User: The target is a tail fiber protein, possibly just one domain of it: MGRSISSPTESRATVAVNSAHQAASGEILLLDTSAGSEFTVTLPLNPRPGDRLNFIDAAGTAGTTKVIVARNGQKIANIEDDLDIDIKNTSLELYYTGTSYGWSILSN
The starting nanobody, numbered sequentially along its chain, is: QVQLVESGGGLVQPGRSLRLSCAASGYKRMFLIAAWYRQAPGKQRELVASISLIGSTEYADSVKGRFTISRDNGKNTVYLQMNSLKPEDTAVYYCNVSSPKYWGQGTQVTVSS

This is the structural model for those sequences.
């Protein structure tokens, strides 16, 4: 059994999404509503503090046809409401802070 | 169906302040961007201020330093604090949210002696 000579690079899955999707921690979601139907991305059921998800309106169609982010039992921005991604070319990151405040929305 | 209800308008003297509120009813999801627009008689509707869900703001040059937009995400409510009001600020003020691009009916602000 050979050993790798390079350090593991932390990688995050980049996932193209054009229909209902169950997100996994760490995914970078490339959203595409260009087919004209809204869809829901459901957040992880049991997130842990420090988990991240990134949402990118890759098709540029979210301003016309939105994506719904279902909180799946956690808060988003300390609020018990789902989030609409409904602005063209949105790029945002969710960072899980724990059950008290839930997912925080980061500008970077 | 979502309705936006503006309030807080009125008649005030120059140099005074008003605080406008815009509450979204019937919508249980958070808006990424909310904005205030205004329309004076005989003019086109213009952007006054906008605020993102994370608090990033933009202002029209004519109101910078005098107006402050803010939001309370827990109440799905957006505010416009208008200080140092001038007669030129006289207009109907409209609230707008990004999705599904809803507009309110407007609230009149009149600044005159």
């Amino acid at each position: 059994m050979g050993r790798s000579i390079s350090s593991p690079t932390e990688s995050r899955a980049t996932v193209a999404v054009n229909s209902a999707h169950q997100a996994a921690s760490g995914e970078i979601l490339l959203l595409d509503t260009s087919a004209g139907s809204e869809f829901t991305v459901t957040l992880p059921l049991n997130p842990r503090p420090g988990d991240r998800l990134n949402f990118i309106d890759a098709a540029g169609t979210a301003g016309t046809t939105k994506v719904i982010v279902a909180r799946n039992g956690q808060k988003i921005a300390n609020i018990e409401d789902d989030l609409d991604i409904d602005i063209k070319n949105t790029s945002l990151e969710l960072y899980y802070t724990g059950t008290s405040y839930g997912w925080s929305i980061l500008s970077n | 169906q979502v309705q936006l209800v503006e309030s807080g308008g009125g008649l005030v003297q120059p140099g005074r302040s008003l605080r406008l509120s815009c509450a979204a009813s019937g919508y249980k999801r958070m808006f990424l961007i909310a904005a205030w627009y205004r329309q004076a008689p005989g003019k086109q509707r213009e952007l006054v201020a906008s605020i993102s869900l994370i608090g990033s703001t933009e202002y029209a040059d004519s109101v910078k330093g005098r107006f402050t937009i803010s939001r309370d995400n827990g109440k799905n409510t957006v505010y416009l604090q208008m200080n140092s009001l001038k007669p030129e600020d006289t207009a109907v003020y409209y609230c707008n949210v990004s999705s599904p691009k809803y507009w309110g009916q407007g609230t009149q602000v009149t600044v005159s002696s």

Expert: Every structure and binding outcome here is predicted by computation rather than measured.

User: Would R29D tighten or loosen the grip on the target?

Expert: Loosen it greatly, by prediction. The binder's R29, in CDR1, forms a salt bridge with target D84 and lies against I68 and D82. Aspartate brings a negative charge to that acidic patch, probably explaining why no reliable pose emerges.

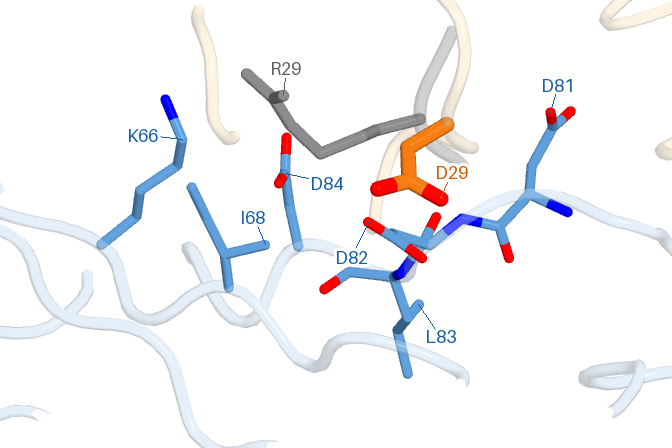
R29D overlaid on the earlier pose near target K66, I68, D82 and D84, with the old side chain gray, the new one orange and target residues blue. Each close-up shows one of several predicted models, with close polar atoms joined by dashes; the text counts only contacts that most of the models share.

User: After K101R, does binding go down?

Expert: No, predicted binding goes up, and this variant becomes the incumbent, the best design so far. K101 in CDR3 has no lasting contact, whereas arginine hydrogen-bonds to the backbone of target T64, despite the like charge of target K66 nearby. Its longer reach may be what helps. Binder L32 also gains contact with target L92.

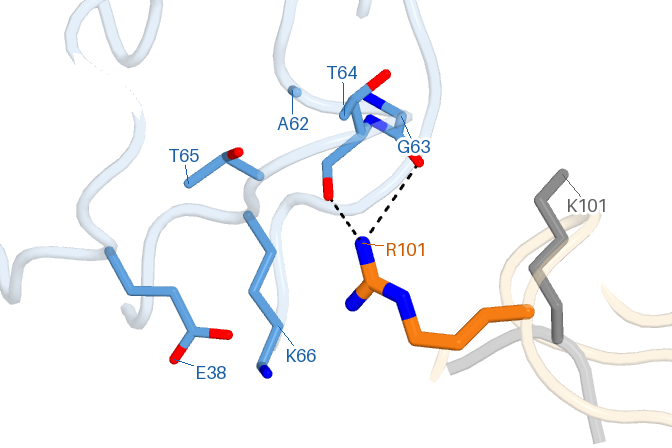
K101R beside target T64 and K66.

User: Following S99A, how does the binder compare with the incumbent?

Expert: It is predicted to bind far worse. S99 in CDR3 only grazes target G63, D86 and I87, yet with alanine the complex has no dependable pose. Such light contacts don't explain the loss.

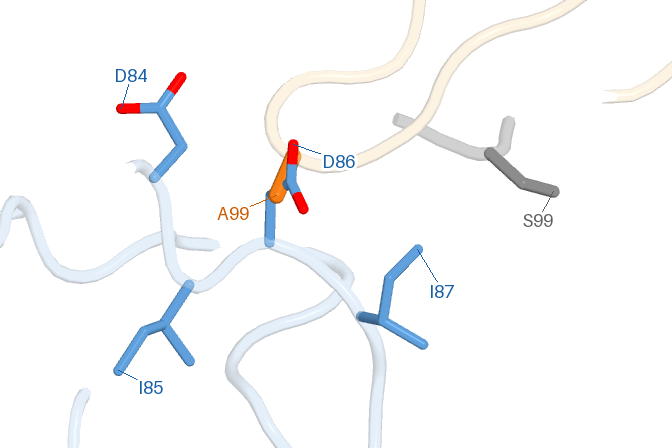
S99A overlaid on the earlier pose near target D86 and I87.

User: Does S52G undermine what the incumbent does well?

Expert: Yes, predicted binding falls sharply, with no convincing pose. S52 in CDR2 merely brushes target N108, so the cause may lie within the binder, where glycine could loosen the loop.

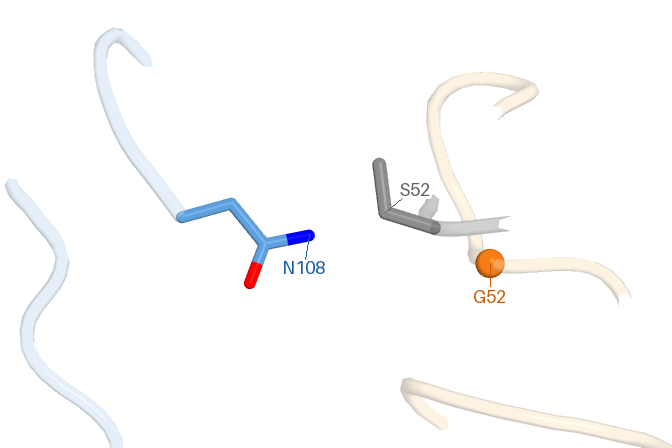
S52G near target N108.

User: How does S98R change binding?

Expert: It severely erodes predicted binding. S98 in CDR3 rests against target D86 and hydrogen-bonds to it. Arginine might complement that charge, but no reliable pose forms, suggesting too little room for it.

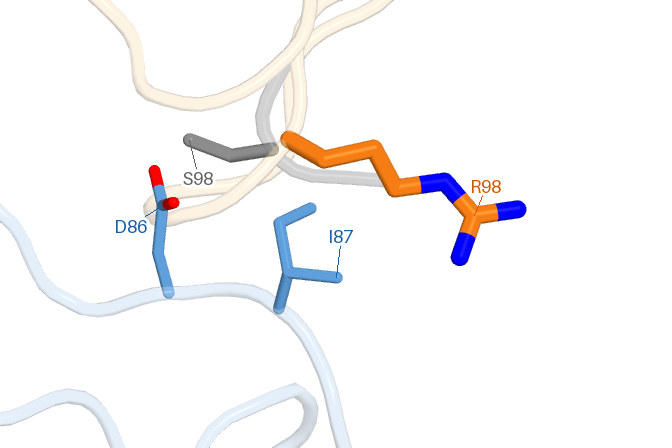
S98R overlaid on the earlier pose near target D86 and I87.

User: Would S98G tighten or loosen the grip?

Expert: Tighten it, the predictions say, making this the incumbent. Glycine gives up the hydrogen bond to target D86, and binder R101 loses its bond to T64. In exchange, the backbone of binder L32 bonds to D86, and binder S99 bonds to the backbone of target A62 and G63. Removing the side chain seems to let the neighbors settle closer.

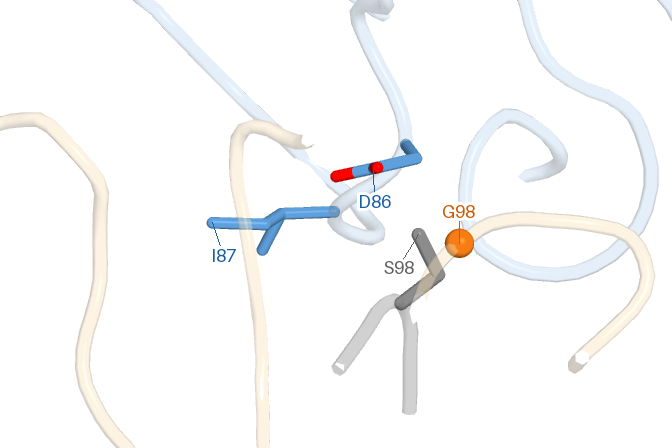
S98G near target D86 and I87.

User: With G98 in place, does binding drop after S99A?

Expert: No, it is predicted to rise, and A99 is carried forward. In this background, serine hydrogen-bonds to the target's loop backbone from A62 to K66. Alanine loses those side-chain bonds but keeps a backbone bond to K66 and nestles against G63, T64, K66 and D86. The same substitution fares badly beside S98, so its benefit apparently depends on how G98 seats the loop.

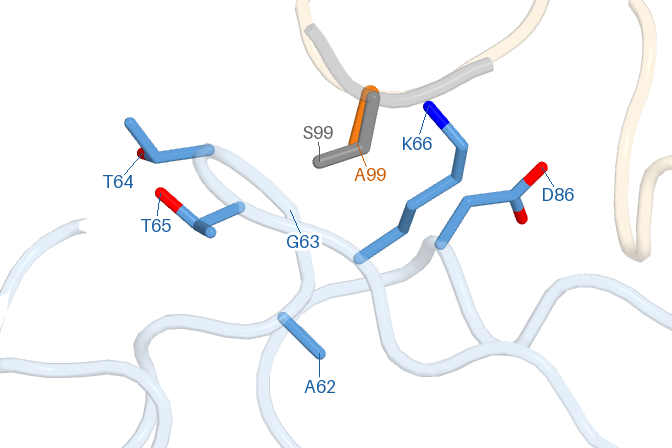
S99A beside target A62 through K66 and D86.

User: How does R29W compare with the incumbent?

Expert: Its predicted binding is far worse, without a credible pose. Tryptophan offers a broad surface for packing, but cannot replace arginine's salt bridge to target D84 and may be too bulky.

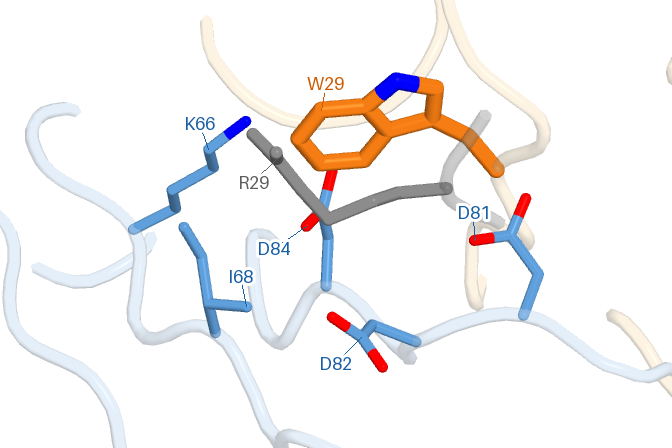
R29W near target I68, D82 and D84.

User: Does R29K undermine the incumbent?

Expert: Yes, heavily, in the predictions. Lysine keeps the positive charge and still lies against target I68, D82 and D84, but the salt bridge disappears. The site appears to need the reach and shape of arginine's guanidinium group as well as its charge.

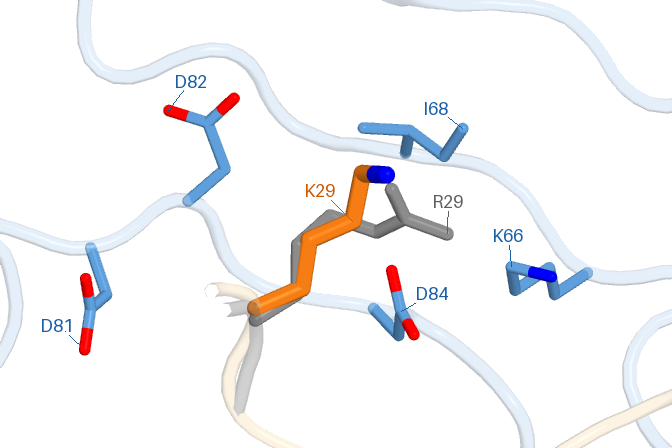
R29K near target I68, D82 and D84.

User: What does R29G/P100D do to binding?

Expert: It erodes predicted binding drastically, leaving no reliable pose. Glycine removes the binder's salt bridge to target D84, while aspartate replaces a rigid CDR3 proline that skims target E38, T64 and K66. Losing R29 could suffice, given the other variants there, but the two effects cannot be separated.

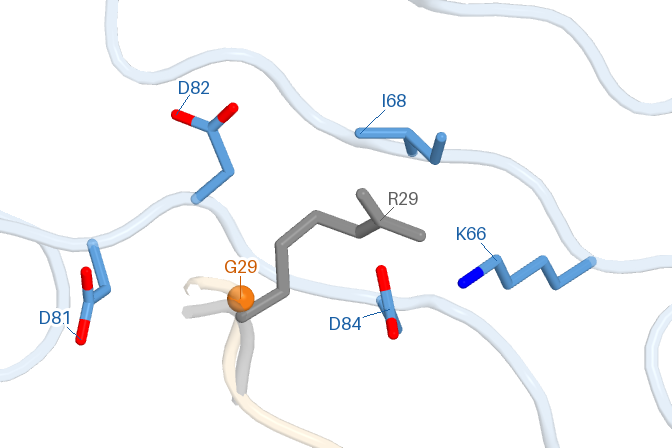
R29G near target I68, D82 and D84.

User: Would F31M tighten or loosen the grip?

Expert: Loosen it, by prediction. Either side chain at this CDR1 position makes only glancing contact with target D84 and D86, and binder Y27 even gains packing against D84. The contacts don't account for the decline, though the ring may support the loop's shape.

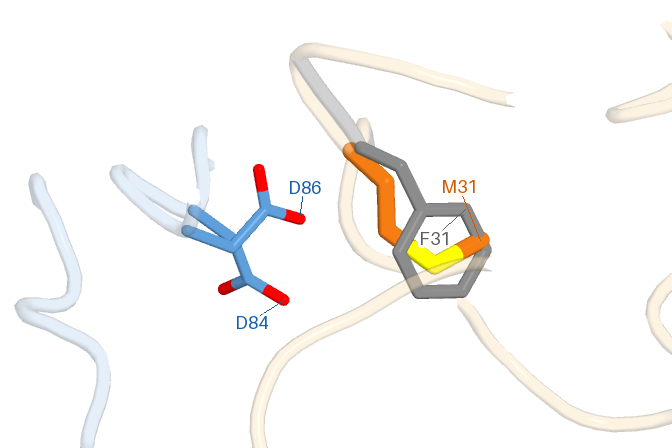
F31M near target D84 and D86.

User: After L53Y, does binding go down?

Expert: Yes, it is predicted to. Tyrosine keeps this CDR2 leucine's contact with target I105 and adds A77, but binder I54 loses I105 and binder L32 loses target T90. The larger ring seems to displace its neighbors.

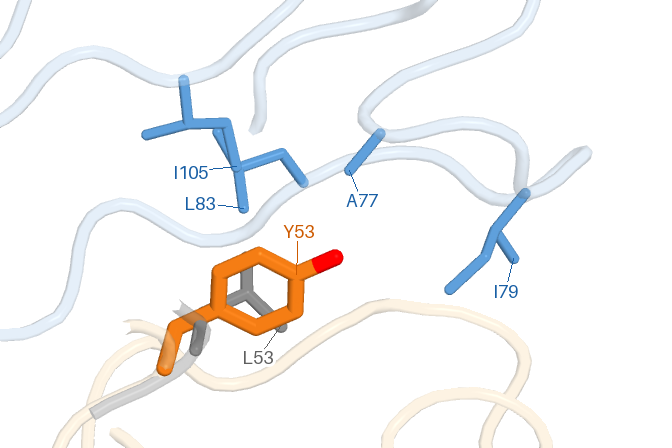
L53Y near target A77 and I105.

User: Following Y27S, how does the binder compare with the incumbent?

Expert: It is expected to bind far worse. Y27 in CDR1 hydrogen-bonds to target D84. Serine also has a hydroxyl but makes no lasting contact, presumably because it is too short.

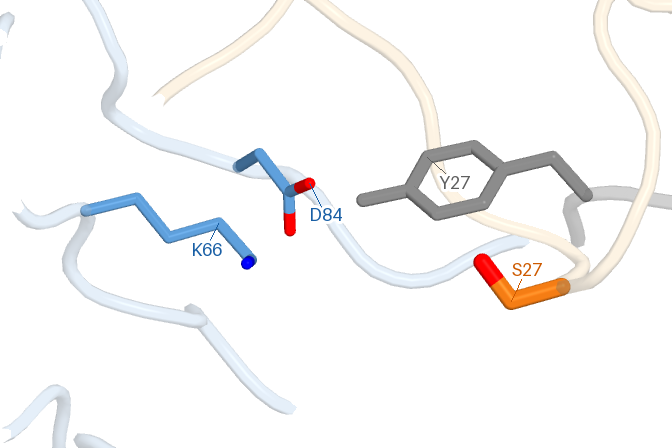
Y27S near target K66 and D84.

User: Does K28G/L32F undermine the incumbent?

Expert: No, it builds on it in the predictions, and both CDR1 substitutions are kept. K28 by now only brushes target D81 and D82, so glycine sacrifices little. F32 retains leucine's hydrophobic contacts with target L83, I87 and L92, drops I85 and T90, and adds a backbone-to-backbone hydrogen bond with strand residue D84. Binder Y27 now packs against D84, and binder I33 gains packing and a backbone bond with target D86. CDR1 seems to fit more snugly, though neither substitution can take the credit alone.

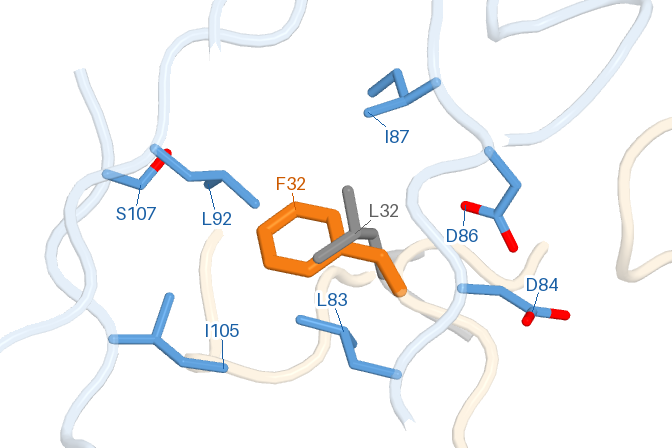
L32F among target L83, D84, I87 and L92.

User: How does I33N change binding?

Expert: It erodes predicted binding. Asparagine preserves this CDR1 position's backbone bond to target D86 and its contact with I87, but no longer packs against D86. A polar amide is probably also a poorer partner for the nonpolar I87.

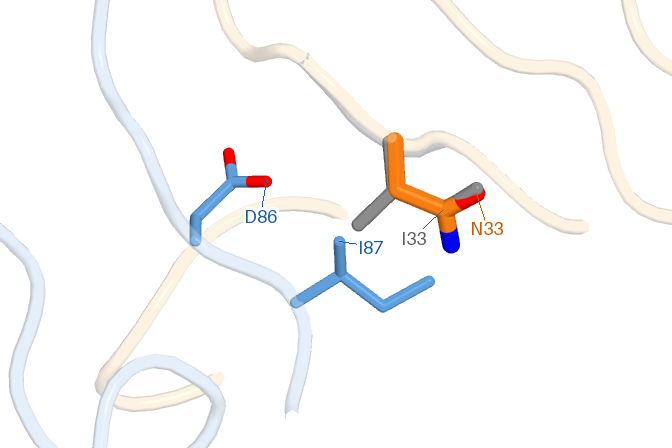
I33N near target D86 and I87.

User: Would F32K tighten or loosen the grip?

Expert: Loosen it greatly, with no dependable pose predicted. Lysine would put a charge where the binder's ring meets target L83, I87 and L92, and burying it among those hydrophobic side chains is likely costly.

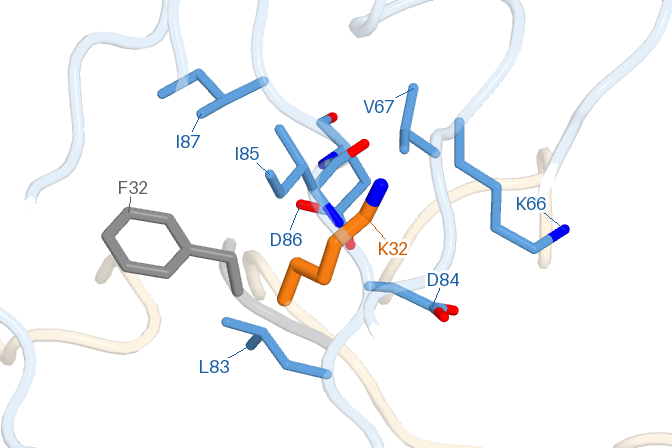
F32K overlaid on the earlier pose near target L83, D84 and I87.

User: After R101T, does binding fall?

Expert: Yes, steeply, and the prediction finds no convincing pose. The incumbent's R101 only grazes target G63, so direct contacts don't explain it. Its positive charge may help near this rather acidic surface, although the lysine comparison suggests charge is not everything.

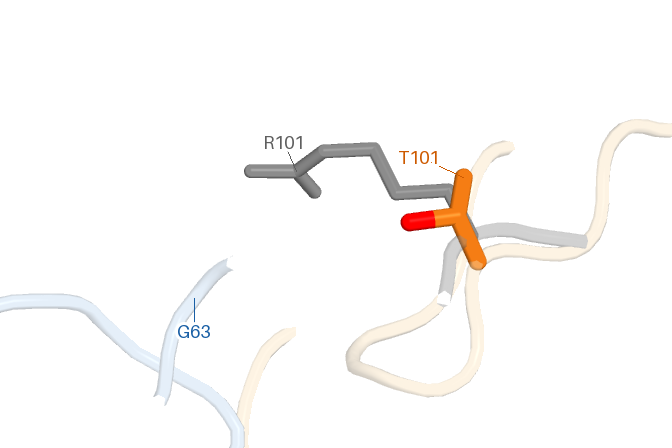
R101T near target G63.

User: How does Y27M compare with the incumbent?

Expert: Its predicted binding is far worse. Methionine cannot supply tyrosine's hydrogen bond to target D84 and scarcely contacts that residue. Binder A99 also loses its backbone-to-backbone bond with target K66. Together with the serine result, this suggests the position needs both length and a hydroxyl.

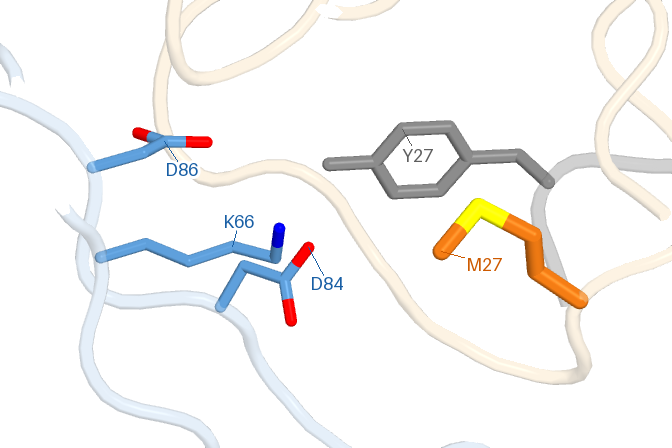
Y27M near target K66, D84 and D86.

User: Which design is best overall, and what does this target want?

Expert: The best carries K28G/L32F/S98G/S99A/K101R. It is predicted to bind far better than the start, with a confidently modelled interface. Its sequence is: QVQLVESGGGLVQPGRSLRLSCAASGYGRMFFIAAWYRQAPGKQRELVASISLIGSTEYADSVKGRFTISRDNGKNTVYLQMNSLKPEDTAVYYCNVGAPRYWGQGTQVTVSS

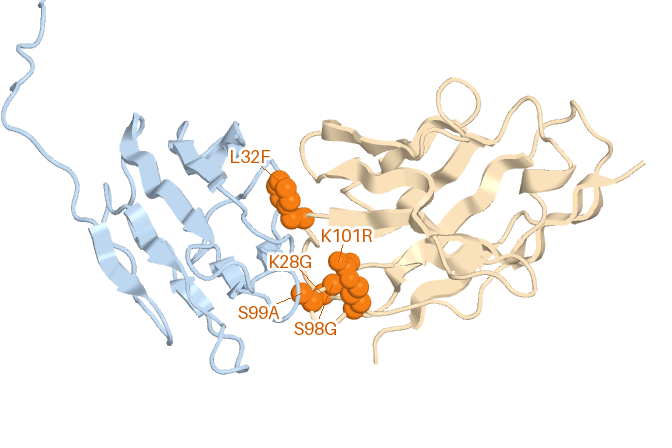
The final complex, with the target pale blue, the binder pale orange and side chains that differ from the start as orange spheres.

The predictions favor a CDR1 that runs along target D82 to D86, held by backbone hydrogen bonds from binder M30, F32 and I33. Target D84 is the polar anchor, taking a salt bridge from binder R29 and a hydrogen bond from binder Y27, and no replacement tried for either holds up.

Around that anchor, the predictions favor hydrophobic side chains. Binder M30 lies against target I76, I79 and L83, binder F32 against L83, I87 and L92, and binder I33 against I87. In CDR2, L53 and I54 cover target I105.

In CDR3, they favor small residues, with glycine at 98 and, given that glycine, alanine at 99 against the target's G63 to K66 loop. Arginine is preferred at 101.

They disfavor charge at binder position 32, a polar side chain at 33, and extra bulk at 53 or 98. They also argue for keeping binder F31 and S52, whose replacement lowers predicted binding even though they make so little contact with the target.